# Reading the interface of a sorting nexin-3 minibinder

The starting design is a helical minibinder of 68 residues, modelled against sorting nexin-3 from Nosema. All structures and binding effects described here are computed predictions, not experimental findings.

Target sequence: MNILLETSISKTFCKNNKYTLYEIVCITNLPTKKNCFFKVHKRYSDFYVLHGKIKMHLKNLPPFPKKKYFKMDYSTITERMIMFDGYLRYLCHMVISNNITDECKALITSFLNIDSISLDK

Starting design: MERVDSKGMTDEEMDEIIEERLAEARRLGIGAESDIARRNSKRYPDNDKFLERLFAALIKEMKEMEKQ

In silico complex, binder last:
Amino acid sequence: MNILLETSISKTFCKNNKYTLYEIVCITNLPTKKNCFFKVHKRYSDFYVLHGKIKMHLKNLPPFPKKKYFKMDYSTITERMIMFDGYLRYLCHMVISNNITDECKALITSFLNIDSISLDK
Amino acid sequence: MERVDSKGMTDEEMDEIIEERLAEARRLGIGAESDIARRNSKRYPDNDKFLERLFAALIKEMKEMEKQ
């Protein structure tokens, strides 16, 4: 069975007037996920933590948006949305190509709220 | 231009569209739909119920086509 794992980011929300949540639409046929279509919400710091862990396992990652210390404007949110969308698309590609470590795969699937695939026996 | 006002779509409208998409998938084969998350979430942004039904049907159809 061909593995399907796709994501798309096209919406953001402002949480408590404090930070941006990026809505990640997810589609998968992985057996450890009951619903094939679901959404997760992540903020910049969630992506930052993931990036820090992933770069220990993968080279040639897509660009990652820099931290900002000042008030976020709409152009920055739009730029980050595009960058995170491309970043996750690359990671999903690496998962389905199965040319990464099991640890790296688990980091990506856990970020998307997908349980690790159990090995038979 | 491909965006559809999907809010308030009836069950009959959902079924009709889903059957059209399944027929298209059968005709064109596996892989005719790329980036299905991005394309369909942009096309039907206001109806998660429909998206869930659509993706479940497409994934099931792709599994059946792989058995052949």

The binder lies across the target's strands. On its helix 2, Ile36, Ala37 and Ser41 meet target Glu6, Ile27 and Val25, while Asp35 forms a salt bridge with target Arg89. On helix 3, Leu51, Phe55 and Ile59 cover a hydrophobic patch made of target Phe37, Ile27, Cys36 and Leu4. Each variant carries replacements in the binder and is compared with the running best, initially this design.

## Helix 2 and the loop after it

Binder Ala37 rests against target Glu6 and Ile27, and its backbone hydrogen-bonds to Glu6. How does the Ala37Arg variant bind compared with the running best?

It is predicted to bind more weakly. The arginine forms a salt bridge with target Glu6 but gives up Ile27 and the backbone bond, and binder Asp35 parts from target Arg89. A long side chain here probably disturbs the seating of helix 2.

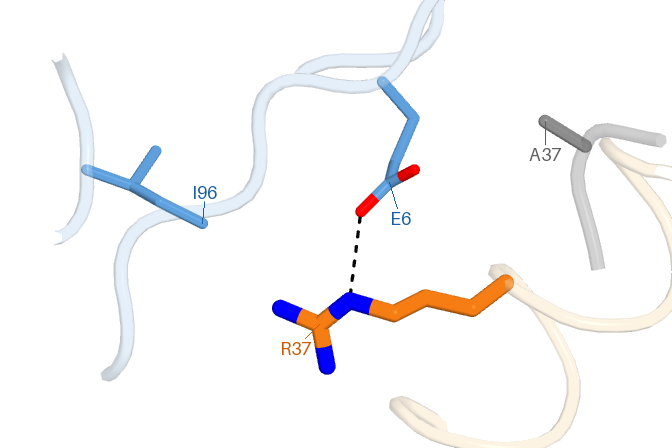
Ala37Arg near target Glu6 and Ile96, with the old binder laid onto the new pose, the old side chain gray, the new one orange and target residues blue. The close-ups each come from a single predicted structure, whose polar contacts are dashed; the discussion ignores those that don't recur across predictions.

Binder Pro45, in the loop after helix 2, makes a backbone hydrogen bond to target Lys11. Is it true that Pro45Ala would leave binding unaffected?

No, predicted binding rises greatly, and this variant becomes the running best. Alanine keeps the bond to Lys11. Binder Arg3 now bonds to the backbone of target Ser10, and binder Ser34 takes over hydrogen bonding to target Glu6 from Ile36 and Ala37. Removing the rigid proline ring may let the binder settle into a better position.

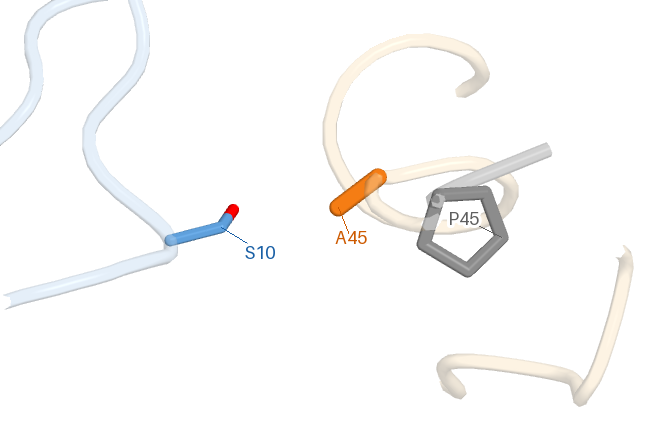
Pro45Ala beside target Ser10.

## Polar contacts and the hydrophobic patch

Binder Glu66, on helix 3, touches target Met1 and Asn2 and hydrogen-bonds to the Asn2 backbone. Is the Glu66Gln variant an improvement or a regression?

A regression, the model predicts. Glutamine stays against Met1 but loses Asn2. The two side chains are similar in size, so the likely difference is that a charged carboxylate accepts hydrogen bonds more strongly than an amide.

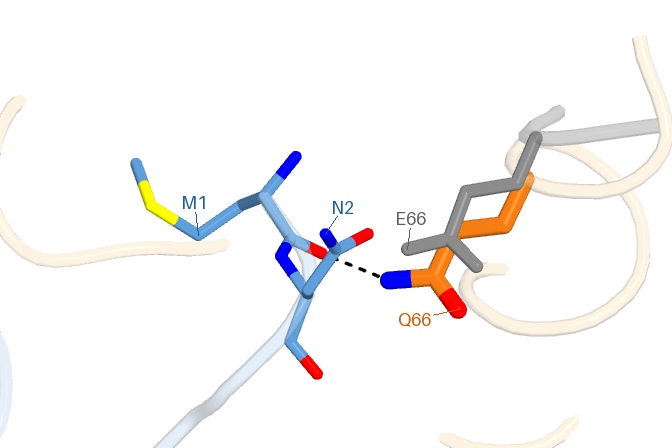
Glu66Gln with target Met1 and Asn2.

Binder Lys42, on helix 2, lies against target Ser8 and forms a salt bridge with target Asp85. Is Lys42Asn tolerated without loss of affinity?

No, predicted affinity falls. Asparagine hydrogen-bonds to Ser8, but the salt bridge is gone. The length and positive charge needed to pair with Asp85 appear to be worth more than the new bond.

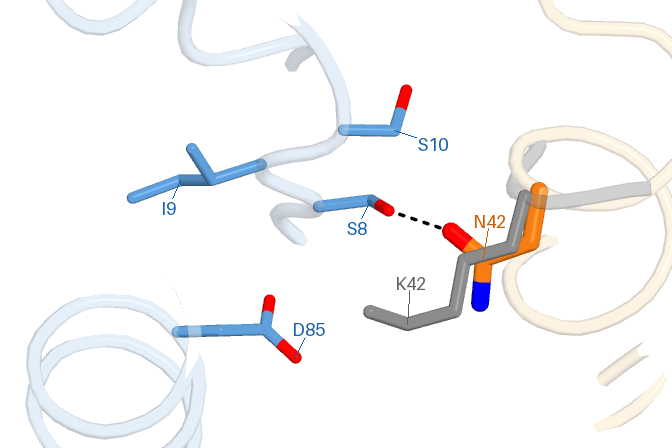
Lys42Asn among target Ser8, Ile9, Ser10 and Asp85.

Binder Ala45 bonds through its backbone to target Lys11, and binder Phe55 covers target Ile27 and Phe37. Where does Ala45Met + Phe55Leu belong: stronger binder, weaker binder or no change?

It is predicted to be a much weaker binder. Leucine retains both hydrophobic partners, while methionine presses against target Ser10 and Lys11 without the backbone bond. Binder Arg3 and Ser34 also lose their hydrogen bonds. Crowding at the loop is a plausible cause, though the two replacements cannot be separated.

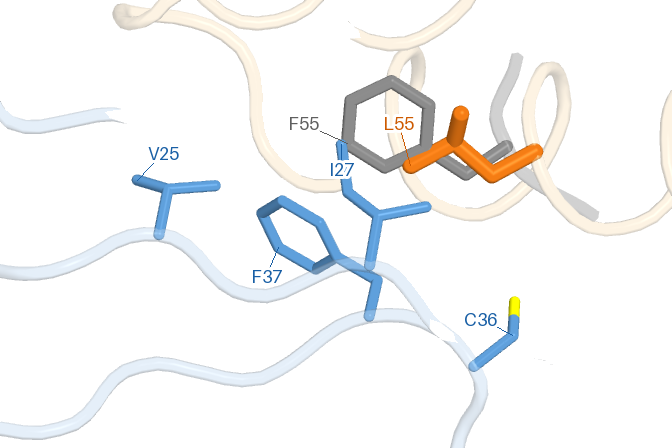
Phe55Leu with target Val25, Ile27, Cys36 and Phe37.

Binder Arg3 bonds to the backbone of target Ser10, close to the like-charged Lys11, and binder Phe55 sits on target Ile27 and Phe37. Would the Arg3Lys + Phe55Tyr variant lose grip?

Yes, its modelled grip loosens sharply. Lysine finds no lasting contact, tyrosine keeps the same partners, and binder Ser34 and Ser41 lose their bonds to target Glu6 and Ser8. The cause could be the missing guanidinium group, a hydroxyl brought onto a hydrophobic patch, or both.

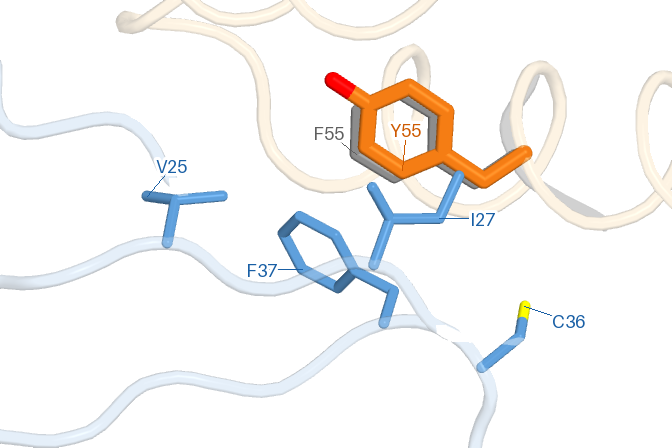
Phe55Tyr with target Val25, Ile27, Cys36 and Phe37.

Binder Glu33 only grazes target Leu4. Binder Arg38 bonds to the backbone of target Thr7, pairs with Asp85 and lies against Arg89. How does Glu33Tyr + Arg38Gln bind compared with the running best?

More weakly, in the prediction. Tyrosine still only grazes Leu4. Glutamine keeps the Thr7 and Arg89 contacts and adds a hydrogen bond to target Glu6, but cannot form a salt bridge with Asp85. That loss is a likely contributor, although the tyrosine may share the cost.

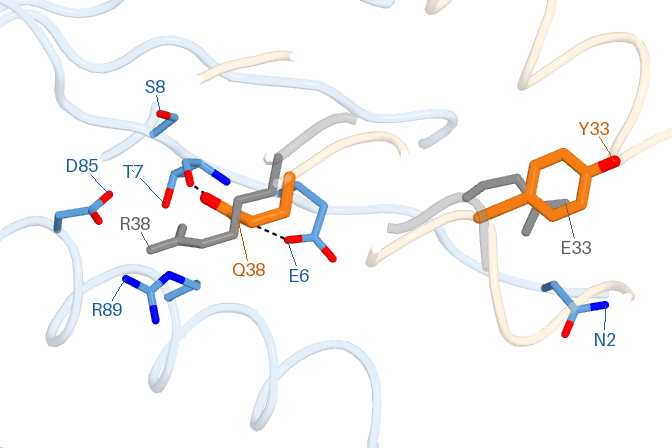
Glu33Tyr + Arg38Gln with target Asn2, Glu6, Thr7, Ser8, Asp85 and Arg89.

Binder Asp46, in the loop, makes only glancing contact with target Lys11. Is it true that Asp46Gln would leave binding unaffected?

No, binding is expected to drop. Glutamine has no consistent partner, and binder Ser41 and Lys42 lose their contacts with target Ser8. Aspartate may help by shaping the loop or by attracting Lys11 from a distance.

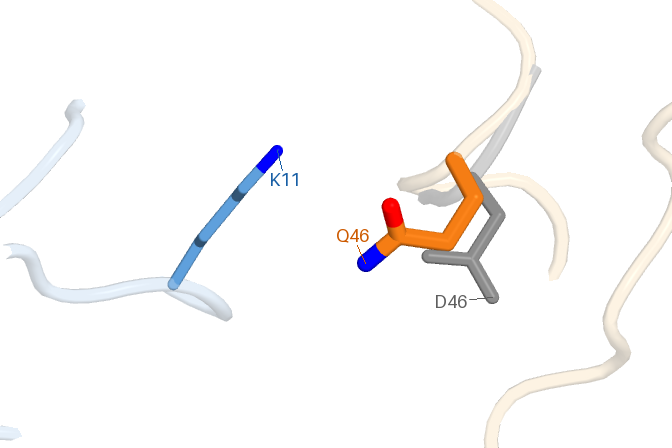
Asp46Gln near target Lys11.

Binder Phe55 lays its ring on target Ile27 and Phe37. Is the Phe55Ile variant an improvement or a regression?

Neither: its predicted binding is about on par, and the running best stays. Isoleucine keeps Ile27 and trades Phe37 for target Cys36, suggesting that this position does not require an aromatic ring.

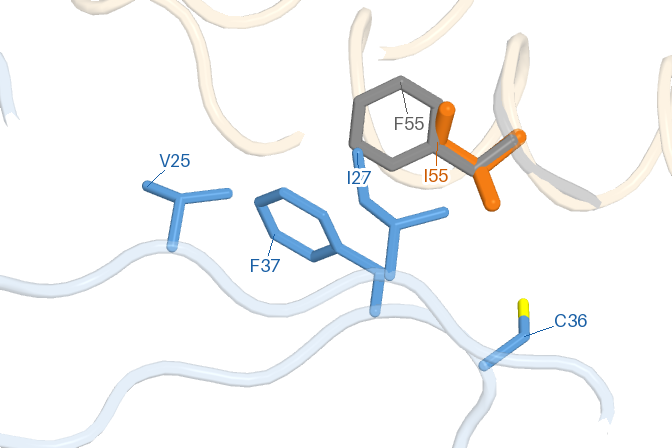
Phe55Ile with target Val25, Ile27, Cys36 and Phe37.

Binder Lys42 touches target Ser8 and pairs with Asp85, while binder Glu52 rests on target Phe37. Is Lys42Glu + Glu52Lys tolerated without loss of affinity?

No, predicted affinity falls steeply. The model cannot place this variant with confidence, so its contacts are unknown. Repulsion between the new Glu42 and target Asp85 would fit the Lys42Asn result, but the charge reversal at binder position 52 may also matter.

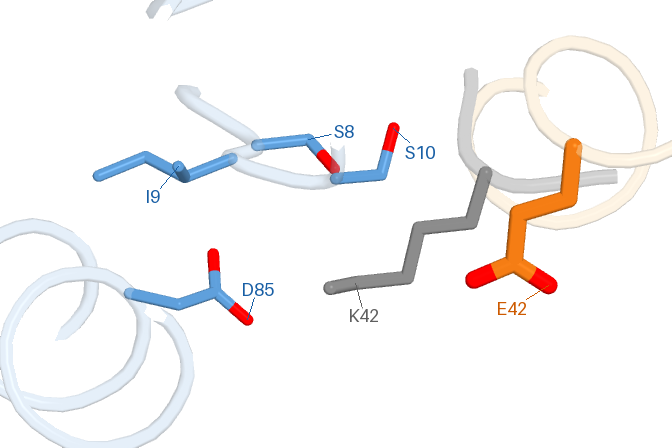
Lys42Glu with target Ser8, Ile9, Ser10 and Asp85.

## The target's N-terminus and neighboring strands

Early in helix 2, binder Ile30 brushes target Asn2 and binder Glu33 brushes target Leu4. Where does Ile30Leu + Glu33Met belong: stronger binder, weaker binder or no change?

It is a stronger binder by prediction and becomes the running best, with Pro45Ala retained. Leucine now packs against Asn2, while methionine remains at the fringe of Leu4. Closer packing may help, as may the tendency of both new residues to favor helices, but neither can be credited alone.

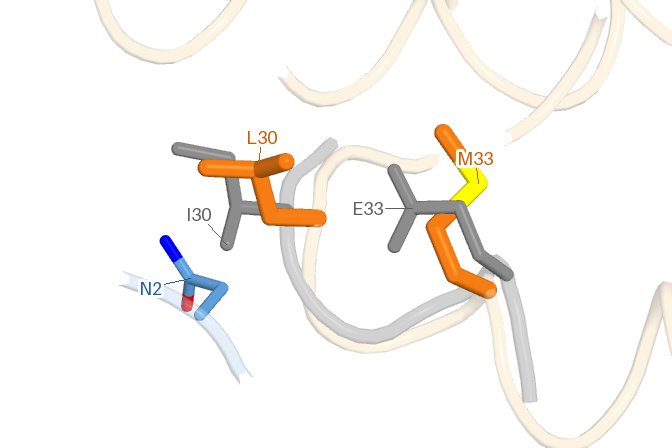
Ile30Leu + Glu33Met near target Asn2.

Binder Arg3 bonds to the backbone of target Ser10, and binder Leu51 lies on target Phe37. Would the Arg3Ser + Leu51Val variant lose grip?

Yes, its predicted grip loosens greatly. Serine makes no stable contact, and although valine still touches Phe37, binder Phe55 no longer does. Binder Asp35 and Arg38 lose their links to target Arg89 and Thr7. Either shorter side chain could be unsettling the pose.

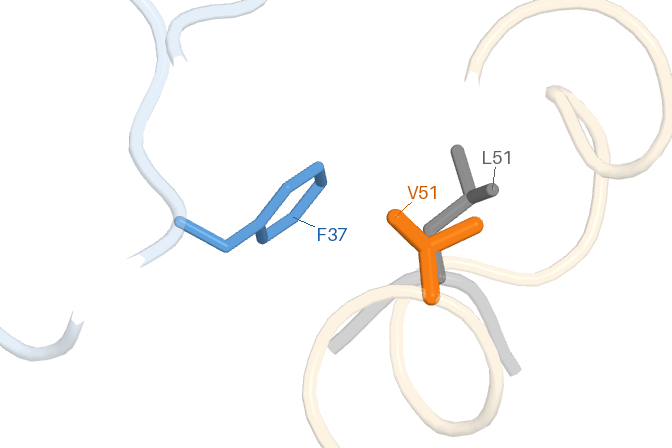
Leu51Val against target Phe37.

Binder Asp35 forms a salt bridge with target Arg89, and binder Ser41 hydrogen-bonds to target Ser8. How does Asp35Asn + Ser41Gln bind compared with the running best?

It binds more weakly in the model. Glutamine keeps the Ser8 bond and reaches target Val25 and Ile27, but the asparagine loses Arg89, and binder Arg38 lets go of target Thr7 and Asp85. The extra packing apparently cannot repay the disrupted polar network, whichever replacement is responsible.

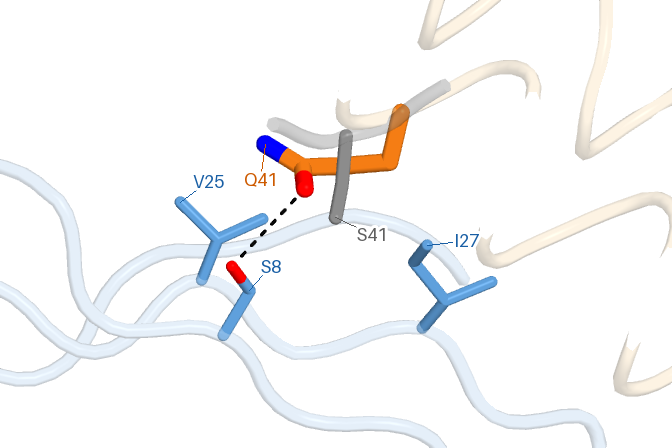
Ser41Gln with target Ser8, Val25 and Ile27.

Binder Leu30 sits against target Asn2. Is it true that Leu30Glu would leave binding unaffected?

No, computed binding drops. Glutamate keeps the contact and adds a hydrogen bond to Asn2, but binder Glu66 loses its packing and a hydrogen bond there, and binder Asp35 separates from target Arg89. The two glutamates may compete for the same partner.

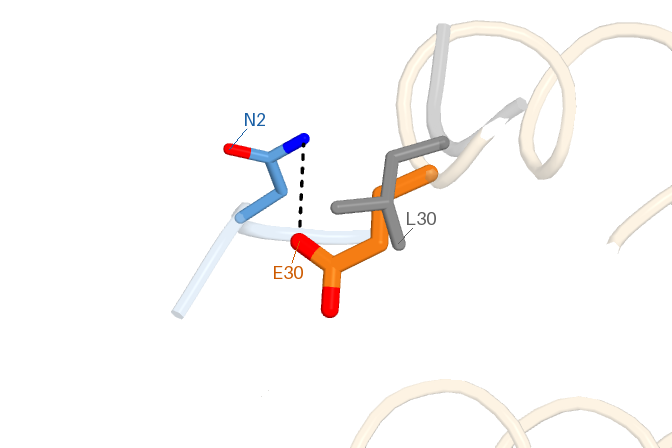
Leu30Glu beside target Asn2.

## Around target Phe37 and Arg89

In the running best, binder Glu52 just skims target Phe37. Is the Glu52Asp variant an improvement or a regression?

Neither: it is predicted to perform about on par and is not carried forward. Aspartate lightly touches target Asn35 and Phe37. Side-chain length seems to matter little at this edge when the charge is kept.

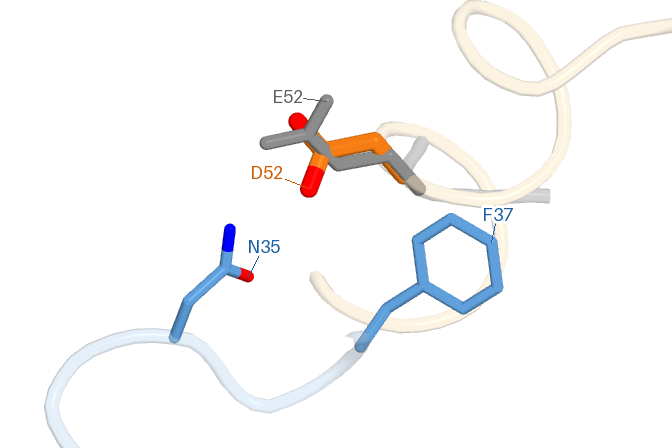
Glu52Asp near target Asn35 and Phe37.

Binder Gly31, in helix 2, has no regular target contact, while binder Arg38 engages target Thr7, Asp85 and Arg89. Is Gly31Pro + Arg38Lys tolerated without loss of affinity?

No, much of the predicted affinity is lost. Proline gains no contact. Lysine stays beside the like-charged Arg89 but loses Thr7 and Asp85, and binder Asp35 and Ser41 lose their polar partners. Lysine may be unable to bridge sites as arginine does, and proline may distort the helix.

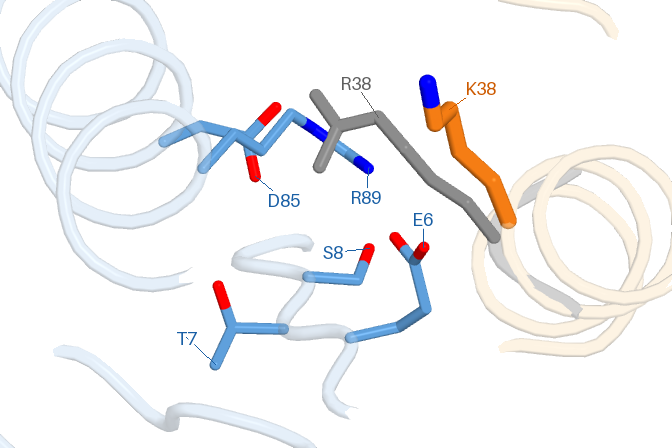
Arg38Lys with target Glu6, Thr7, Ser8, Asp85 and Arg89.

Binder Leu51 lies on target Phe37, which binder Glu52 only skims. Where does Leu51Pro + Glu52Asp belong: stronger binder, weaker binder or no change?

It is predicted to be a far weaker binder. Proline still touches Phe37, and aspartate grazes target Asn35, Cys36 and Phe37. Binder Arg3 shifts and pairs with target Glu23, while binder Asp35 and Arg38 lose their links to target Arg89 and Thr7. Since Glu52Asp alone changes little, proline is the likely cause, probably by disrupting helix 3.

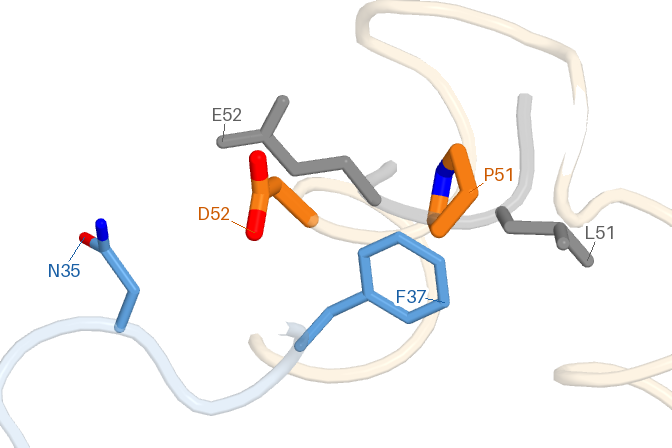
Leu51Pro + Glu52Asp with target Asn35 and Phe37.

## What the target wants from a binder

The best design overall carries Ile30Leu + Glu33Met + Pro45Ala. It is predicted to bind far better than the starting design, with a confidently modelled interface.

Final design: MERVDSKGMTDEEMDEIIEERLAEARRLGLGAMSDIARRNSKRYADNDKFLERLFAALIKEMKEMEKQ

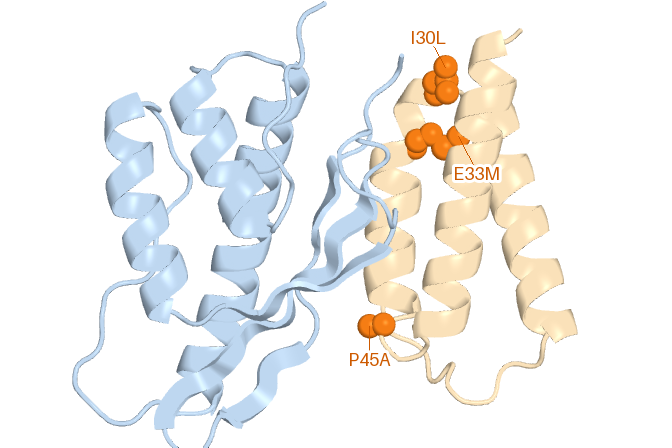
The whole final complex, with the target pale blue, the binder pale orange and the side chains that differ from the start as orange spheres.

The predictions favor a charged face on helix 2, with binder Arg38 and Lys42 paired with target Asp85, and binder Asp35 with target Arg89. Binder Ser34, Ser41 and Arg3 add hydrogen bonds to target Glu6, Ser8 and Ser10. The evidence is most direct for a long, positive side chain at position 42, since positions 3, 35 and 38 change only alongside others.

On helix 3, the favored design covers the target's Phe37 and Ile27 patch with hydrophobic Leu51 and Phe55, extended toward target Leu4 by Ile59 and Met62. Isoleucine serves about equally at position 55, as does aspartate at 52. Around target Asn2, the predictions prefer leucine at binder position 30 and glutamate at 66. They also favor alanine at 37 and 45, and aspartate at 46.

The predictions argue against removing the charges that face target Asp85 and Arg89, placing proline within helix 3, and adding a polar contact that displaces existing ones, as arginine at binder position 37 and glutamate at 30 do.